The target is CdiI, a ribonuclease toxin immunity protein from an unclassified Comamonas, and the sequence used here may be a single domain of it.

Target sequence: MDFPIVLCNDFFPAQAFFNSMKDRDFISTLEEFAKGIGRGFDDAVCEFPGELVSEDQPFKGVKFYLFEDEVVLSKLDFLRVLEEACLIYIARHPGDRIRIEELLGLIEVRNDIFNDTGGK

The starting design is an 86-residue minibinder: QNYEGFTEEDVEADIASVFIRRAYGEEALPGALEHRVERLRAAGKSPEEVEEARRRFHRDARGMFERIEEELDALLEALEEVRAAQ

A model of the two together, with the target as the first chain:
């Protein structure tokens, strides 16, 4: 069985996130990513810096966690993974190509959603 | 389960996705645990701390698979309902 995403062991929580996602949720997830808002699919969770509360440690990039494991992907690594996921989704849903490419472009041009909000 | 407007094909696609998630978890979680254990040992955790982390991981994984089975049961029931309505 082919899994949509295969990553190195250090990125396992991100791998779990994208492999836990239903196709029905893919476009809405990209819409949330363009707003700097993460999502959870059962135990696999994605979080952007803008979602931190005052007690959380700040980070730059995108945090993924599964159970007690977490990893922070840089913007570059996140986009590489996301582009792979988009190609896999488009292969199954070619009619969505234009919308997916639009959303991916909106995410790629934003730097602010990948930065912590630690300034006063 | 919200089935309004769902076709048989829509429900079948969700079932397939959950089967993929279950198979992925079964195949990949053992390696993820060993990677976690390696990191804990490298961080200087005691053997007792590592063993407790293993127990917590297995508890979390068991819960995940239980929820996967519950979701599959609900989807299979939904499929029967969609088929009966057509």
């Amino acid at each position: 069985m082919d899994f949509p995403i295969v990553l190195c062991n250090d990125f396992f929580p991100a791998q779990a996130f994208f492999n836990s996602m239903k196709d029905r949720d893919f476009i809405s997830t990209l819409e949330e990513f363009a707003k700097g808002i993460g999502r959870g699919f059962d135990d696999a969770v994605c979080e952007f810096p803008g979602e931190l509360v005052s007690e959380d440690q700040p980070f730059k990039g995108v945090k993924f966690y599964l159970f007690e494991d977490e990893v922070v992907l840089s913007k570059l690594d996140f986009l590489r993974v996301l582009e792979e996921a988009c190609l896999i989704y488009i292969a199954r849903h070619p009619g969505d190509r234009i919308r997916i490419e639009e959303l991916l472009g909106l995410i790629e041009v934003r730097n602010d959603i990948f930065n912590d909000t630690g300034g006063k | 389960q919200n089935y309004e407007g769902f076709t048989e094909e829509d429900v079948e696609a969700d079932i397939a996705s959950v089967f993929i998630r279950r198979a992925y978890g079964e195949e990949a979680l053992p390696g993820a645990l060993e990677h976690r254990v390696e990191r804990l040992r490298a961080a200087g955790k005691s053997p007792e701390e590592v063993e407790e982390a293993r127990r917590r991981f297995h508890r979390d994984a068991r819960g995940m698979f239980e929820r996967i089975e519950e979701e599959l049961d609900a989807l299979l029931e939904a499929l029967e309902e969609v088929r009966a309505a057509q």

The site on the target includes helical residues F12, Q15, A16, N19, S20 and R24, strand residues L66 and D69, and loop residues such as K22, D42, D43, F67 and E68. The binder meets it mainly with two helices. All structures and binding outcomes here are computed, and none has been checked by experiment. Each mutant is made from the working design, meaning the best so far, and compared with it.

Q: Would A23L+F57M likely compromise the binder's hold on the target?

A: Yes, severely, according to the prediction. In the starting design, A23 in helix 1 touches target M1, and F57 in helix 2 lies against target F67. The mutant has no reliably modelled pose. Losing an aromatic pairing or crowding a small site could explain this, but the two cannot be separated.

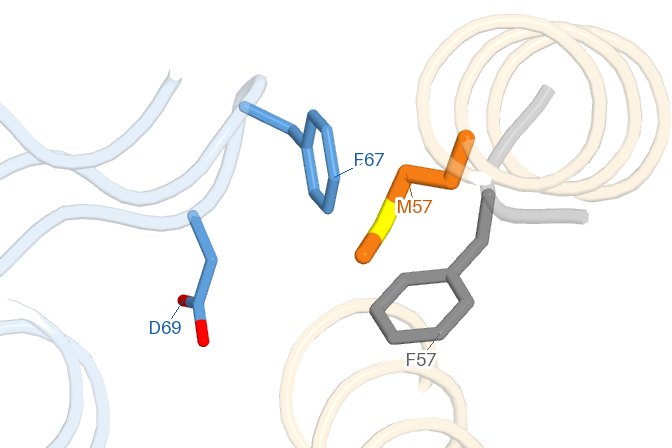
F57M is shown with target F67 and D69, with the old side chain gray, the new one orange and target residues blue. Here and below, any dashes link polar atoms that lie close in one sampled model; a bond that most other predictions lack is treated as absent in the text.

Q: What is the predicted consequence of D10E+Y24F+A28S for target engagement?

A: Probably much stronger engagement, and this becomes the working design. All three sit in helix 1. F24 keeps the tyrosine's contacts with target F12, Q15, A16 and N19, but loses target F3 and the hydrogen bond to Q15. S28 touches target F12 as alanine did, and binder position 10 has no steady contact either way.

Elsewhere, binder D14 gains a salt bridge to target K22, and binder R21 replaces R67 as the partner of target D42, though it also nears the like-charged K22. The new pairings may help, but no single substitution can take the credit.

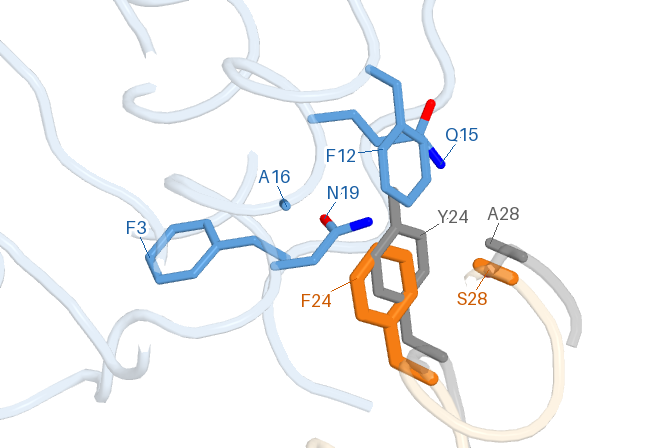
Y24F and A28S are shown with target F3, F12, Q15, A16 and N19.

Q: Is S28K+R36K+D60F expected to improve on the working design?

A: No, it is a large predicted step backward, with no dependable placement on the target. Previously, binder S28 touched target F12, R36 formed salt bridges with target E68 and D69, and D60 lay against target F67. Lysine preserves the charge at 36, so the added bulk at 28 or 60 may be the more likely problem.

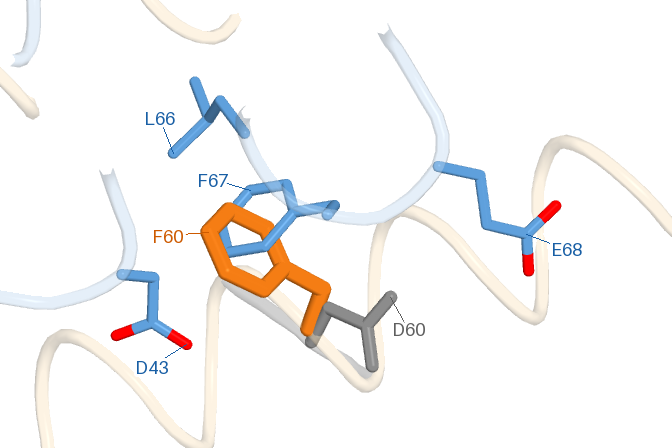
D60F is shown with target D43, L66, F67 and E68, with the mutant laid onto the earlier design's pose.

Q: Is I68N+E71N predicted to bind the target more strongly?

A: No, it appears to bind far more weakly. In helix 2, I68 rested against target D42 and E71 formed a salt bridge with target K22. Neither asparagine holds a steady contact, and target D42 switches from binder R21 back to R67. Short, neutral, polar side chains seem to supply neither the packing nor the charge used here.

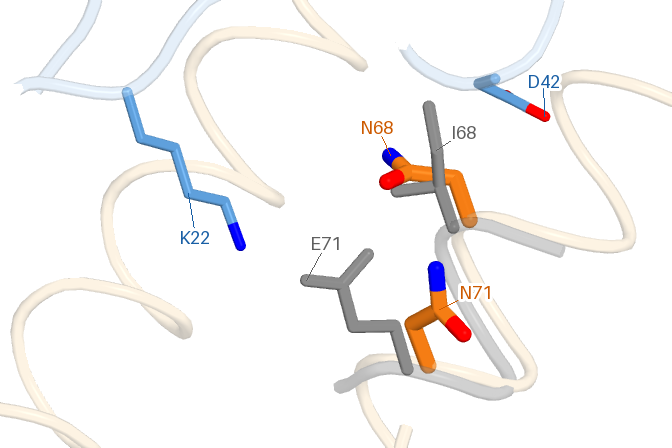
I68N and E71N are shown with target K22 and D42.

Q: Assuming D60G+A61I were built, would it beat the working design at binding?

A: Probably not; it is predicted to fall far short, and its docking is uncertain. Both original residues touch target F67 from helix 2. Glycine removes a side chain and tends to destabilize helices, while branched isoleucine may not fit where alanine did.

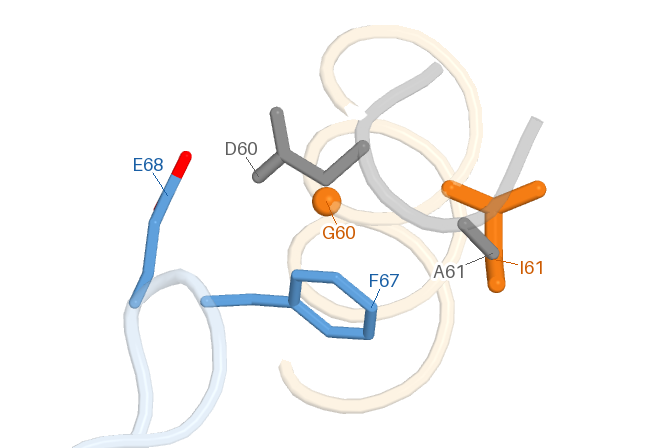
D60G and A61I are shown with target F67 and E68.

Q: Would D60K+I68Y likely compromise the binder's hold?

A: Yes, the predicted hold weakens. K60 still touches target F67 and removes the like-charge pairing with target E68, but forms no salt bridge. Y68 keeps contact with target D42 and adds a hydrogen bond to it, while binder M64 loses that residue. These changes look mostly favorable, so the contacts do not explain the decline.

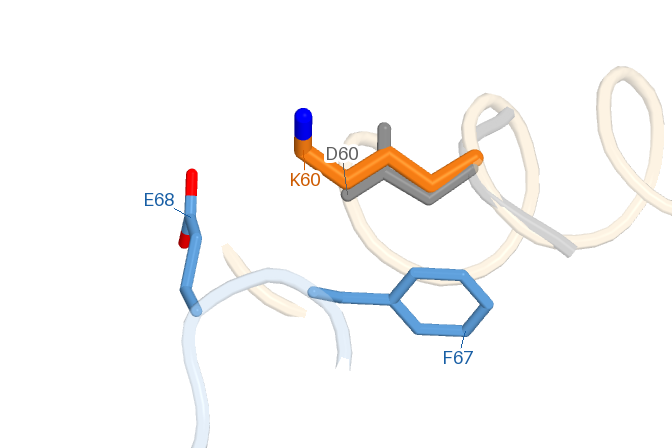
D60K is shown with target F67 and E68.

Q: What does F6W+I68L do to predicted target engagement?

A: Engagement is probably stronger, and this becomes the working design. In the binder's opening loop, W6 lies against target R24, as phenylalanine did. L68 only grazes target D42, and binder M64 loses its contact there. Tryptophan's broader ring may suit arginine's flat, charged group better, although the gain cannot be assigned to either substitution alone.

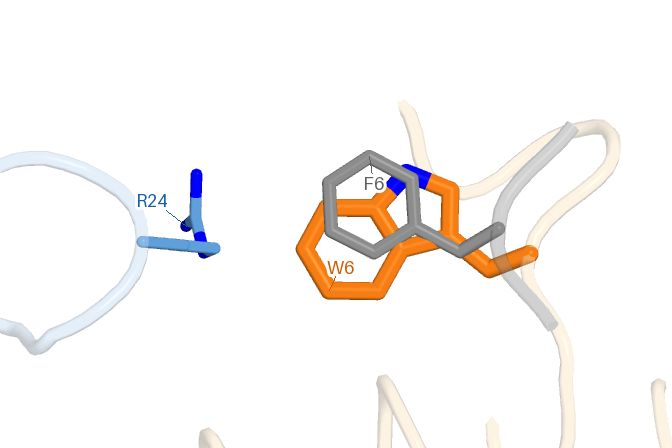
F6W is shown with target R24.

Q: Is M64L+D73E a predicted improvement?

A: No, it is a large step backward, and no trustworthy pose emerges. M64 in helix 2 had touched target D43 and F67, whereas binder D73 had no steady contact. Leucine is less flexible than methionine, but without a pose the cause remains open.

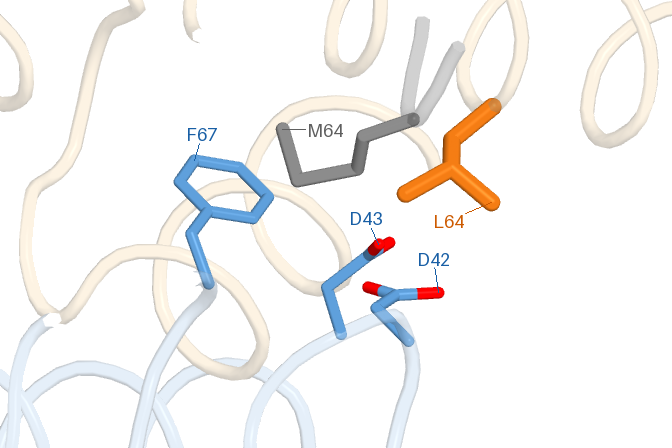
M64L is shown with target D42, D43 and F67, with the mutant laid onto the earlier design's pose.

Q: Is I20L+L29A+E71A predicted to bind more strongly?

A: No, it appears to bind far more weakly, with no settled position on the target. Binder I20 had touched target M1, L29 had lain against target F12, and E71 had paired with target K22. The two alanines plausibly strip away a hydrophobic contact and a salt bridge at once.

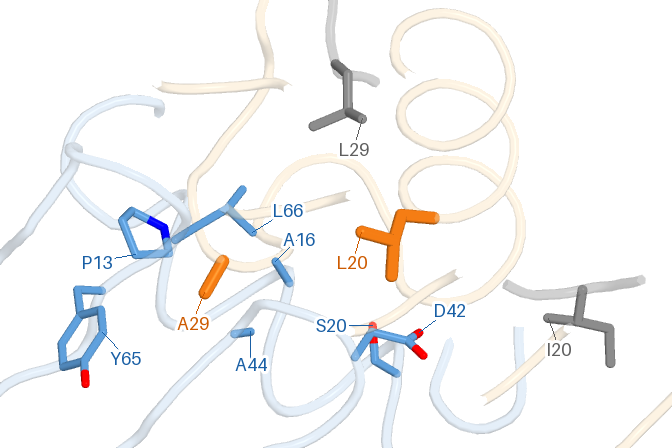
L29A and I20L are shown with target P13, A16, S20, D42, A44, Y65 and L66, with the mutant laid onto the earlier design's pose.

Q: If D14E+A32M+L68F were built, would it outbind the working design?

A: Probably not; it is expected to fall short. E14 keeps the salt bridges to target K22 and R24, and F68 makes fuller contact with target D42. M32 reaches beyond target F12 to L66 and D69. However, binder F24 loses target Q15 and A16, and binder L29 loses target F12. The longer methionine may push its helix 1 neighbors away from the surface.

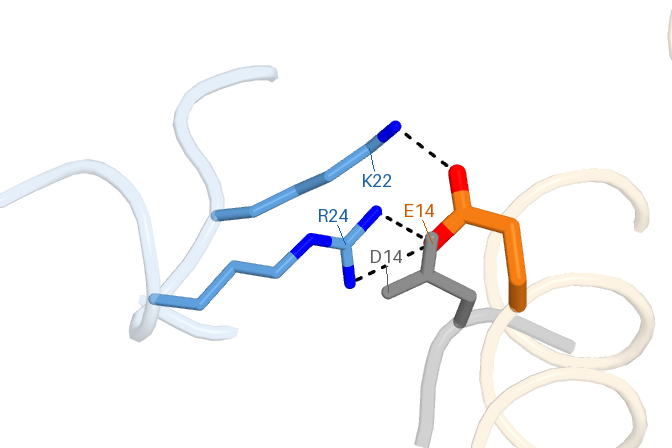
D14E is shown with target K22 and R24.

Q: Would F57L+M64Q+R67E likely loosen the binder's grip?

A: Yes, greatly, and the modelled complex becomes unreliable. Binder F57 and M64 had both touched target F67, and binder R67 had formed a salt bridge with target D43. The mutant trades away an aromatic ring, makes a hydrophobic position polar and puts an acid where it could repel D43. Any of these could contribute.

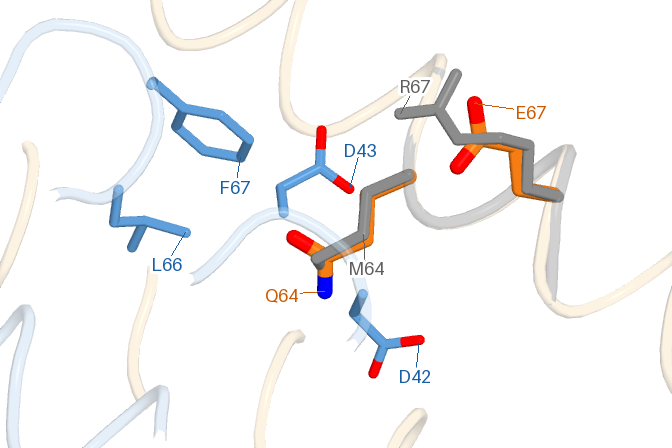
M64Q and R67E are shown with target D42, D43, L66 and F67, with the mutant laid onto the earlier design's pose.

Q: What consequence is predicted for F57L+E71R?

A: Probably much weaker engagement, without a credible pose. Binder F57 loses the ring that met target F67, and arginine reverses the charge that paired E71 with target K22. Both positions have changed in other badly faring mutants, which suggests that they matter, though neither has been changed alone.

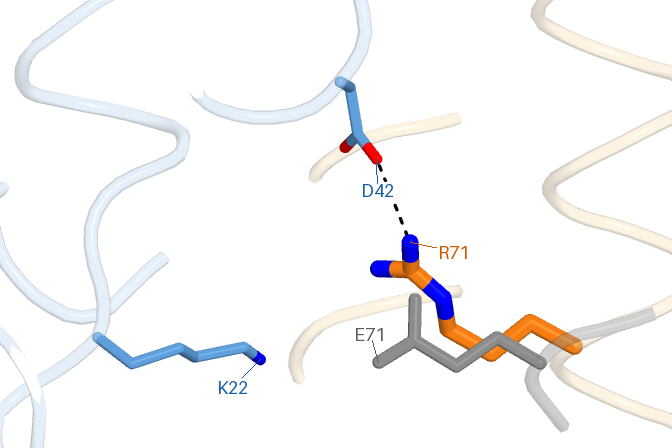
E71R is shown with target K22 and D42.

Q: Does I20H+M64L improve predicted binding?

A: No, it is on par, so the working design stays. H20 touches target D2, where isoleucine touched M1. L64 keeps target F67 and trades D43 for D42. Leucine can therefore be tolerated at 64, so the earlier result with M64L+D73E may reflect D73E or the combination.

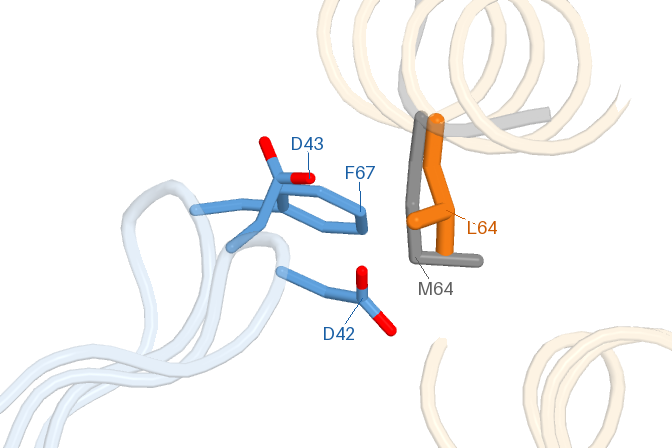
M64L is shown with target D42, D43 and F67.

Q: Is D14G+R39E+D60G predicted to bind more strongly?

A: No, it appears to bind far more weakly, and the pose shifts. Binder position 14 loses its salt bridges to target K22 and R24, position 39 loses its bridge to target D69, and position 60 leaves target F67. Binder R36 and R56 also lose contacts with target E68. Fewer charge pairs, along with a glycine in each helix, probably unsettle the interface.

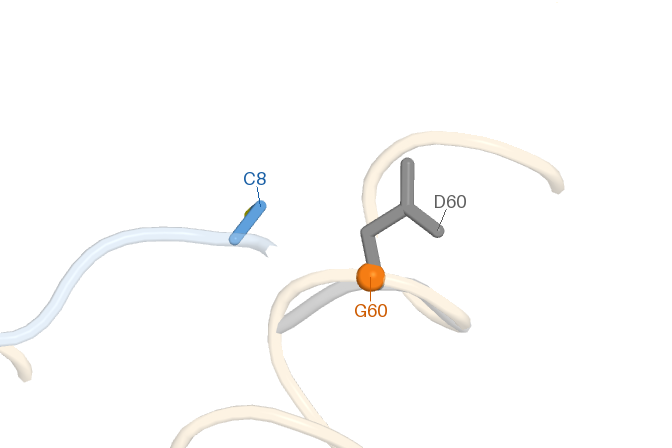
D60G is shown with target C8, with the old binder laid onto the new pose.

Q: Assuming I20T+R36K+R39W were built, would it beat the working design?

A: Probably not; they are predicted to be even, and nothing is carried forward. T20 touches target D2 instead of M1. K36 preserves both salt bridges to target E68 and D69, while W39 gives up arginine's bridge to D69. That second bridge seems dispensable while position 36 stays positive.

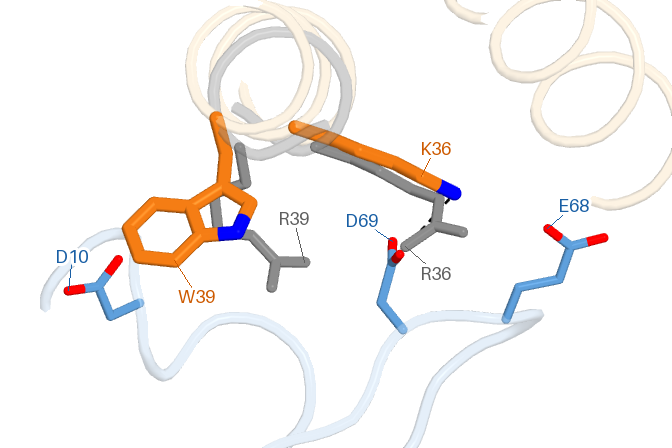
R36K and R39W are shown with target D10, E68 and D69.

Q: Would I20G+R56E likely compromise the binder's hold?

A: Unlikely; the predicted hold stays about the same, and the working design is kept. G20 only brushes target M1. E56 in helix 2 still touches target E68, but like charges replace the salt bridge, and binder R36 loses its bridge to E68 too. Pairing with E68 appears less important than its contacts suggest.

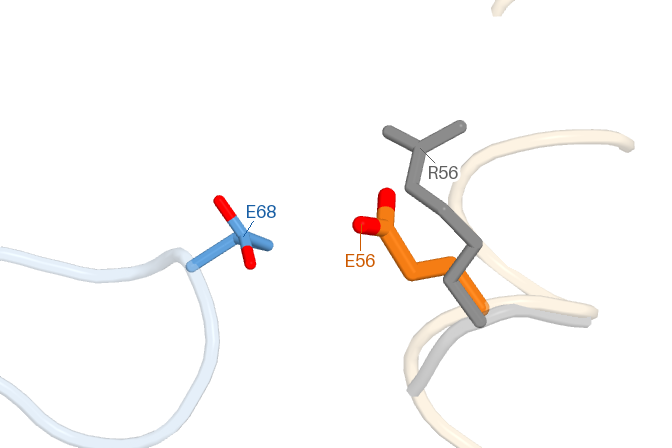
R56E is shown with target E68.

The best design overall carries F6W+D10E+Y24F+A28S+I68L. It is predicted to bind far better than the starting design, with a confidently modelled interface.

Final sequence: QNYEGWTEEEVEADIASVFIRRAFGEESLPGALEHRVERLRAAGKSPEEVEEARRRFHRDARGMFERLEEELDALLEALEEVRAAQ

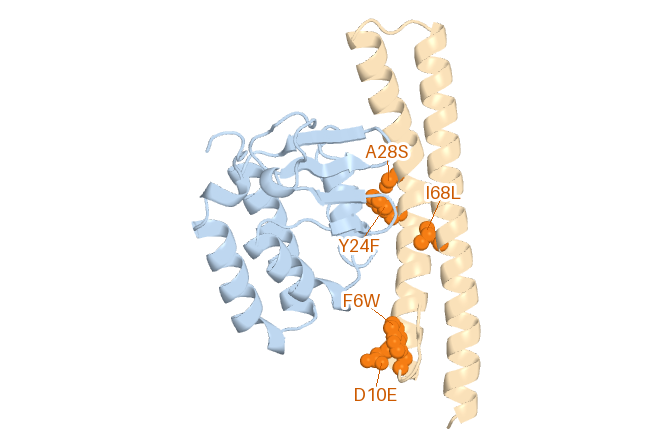
The whole final complex is shown with the target pale blue, the binder pale orange and the side chains that differ from the start as orange spheres.

The predictions favor a binder that covers two aromatic residues of the target, although every lesson here comes from combined substitutions. Target F12 is met by binder F24 and L29, with small side chains at 28 and 32. Target F67 is met by binder F57, D60, a small A61, and methionine or leucine at 64. Tryptophan at binder position 6 appears to suit target R24, and leucine is the favored choice at 68.

Around these patches, the predictions favor acids at binder positions 14 and 71 for target K22, with 14 also reaching R24. They favor positive side chains at 21, 36 and 67 for target D42, D69 and D43, respectively. Binder positions 20, 39 and 56 tolerate some very different residues. The changes to avoid are those that recur or cluster in the weaker mutants: replacing F57, D60 or E71, adding bulk at 28, 32 or 61, and removing several salt bridges together.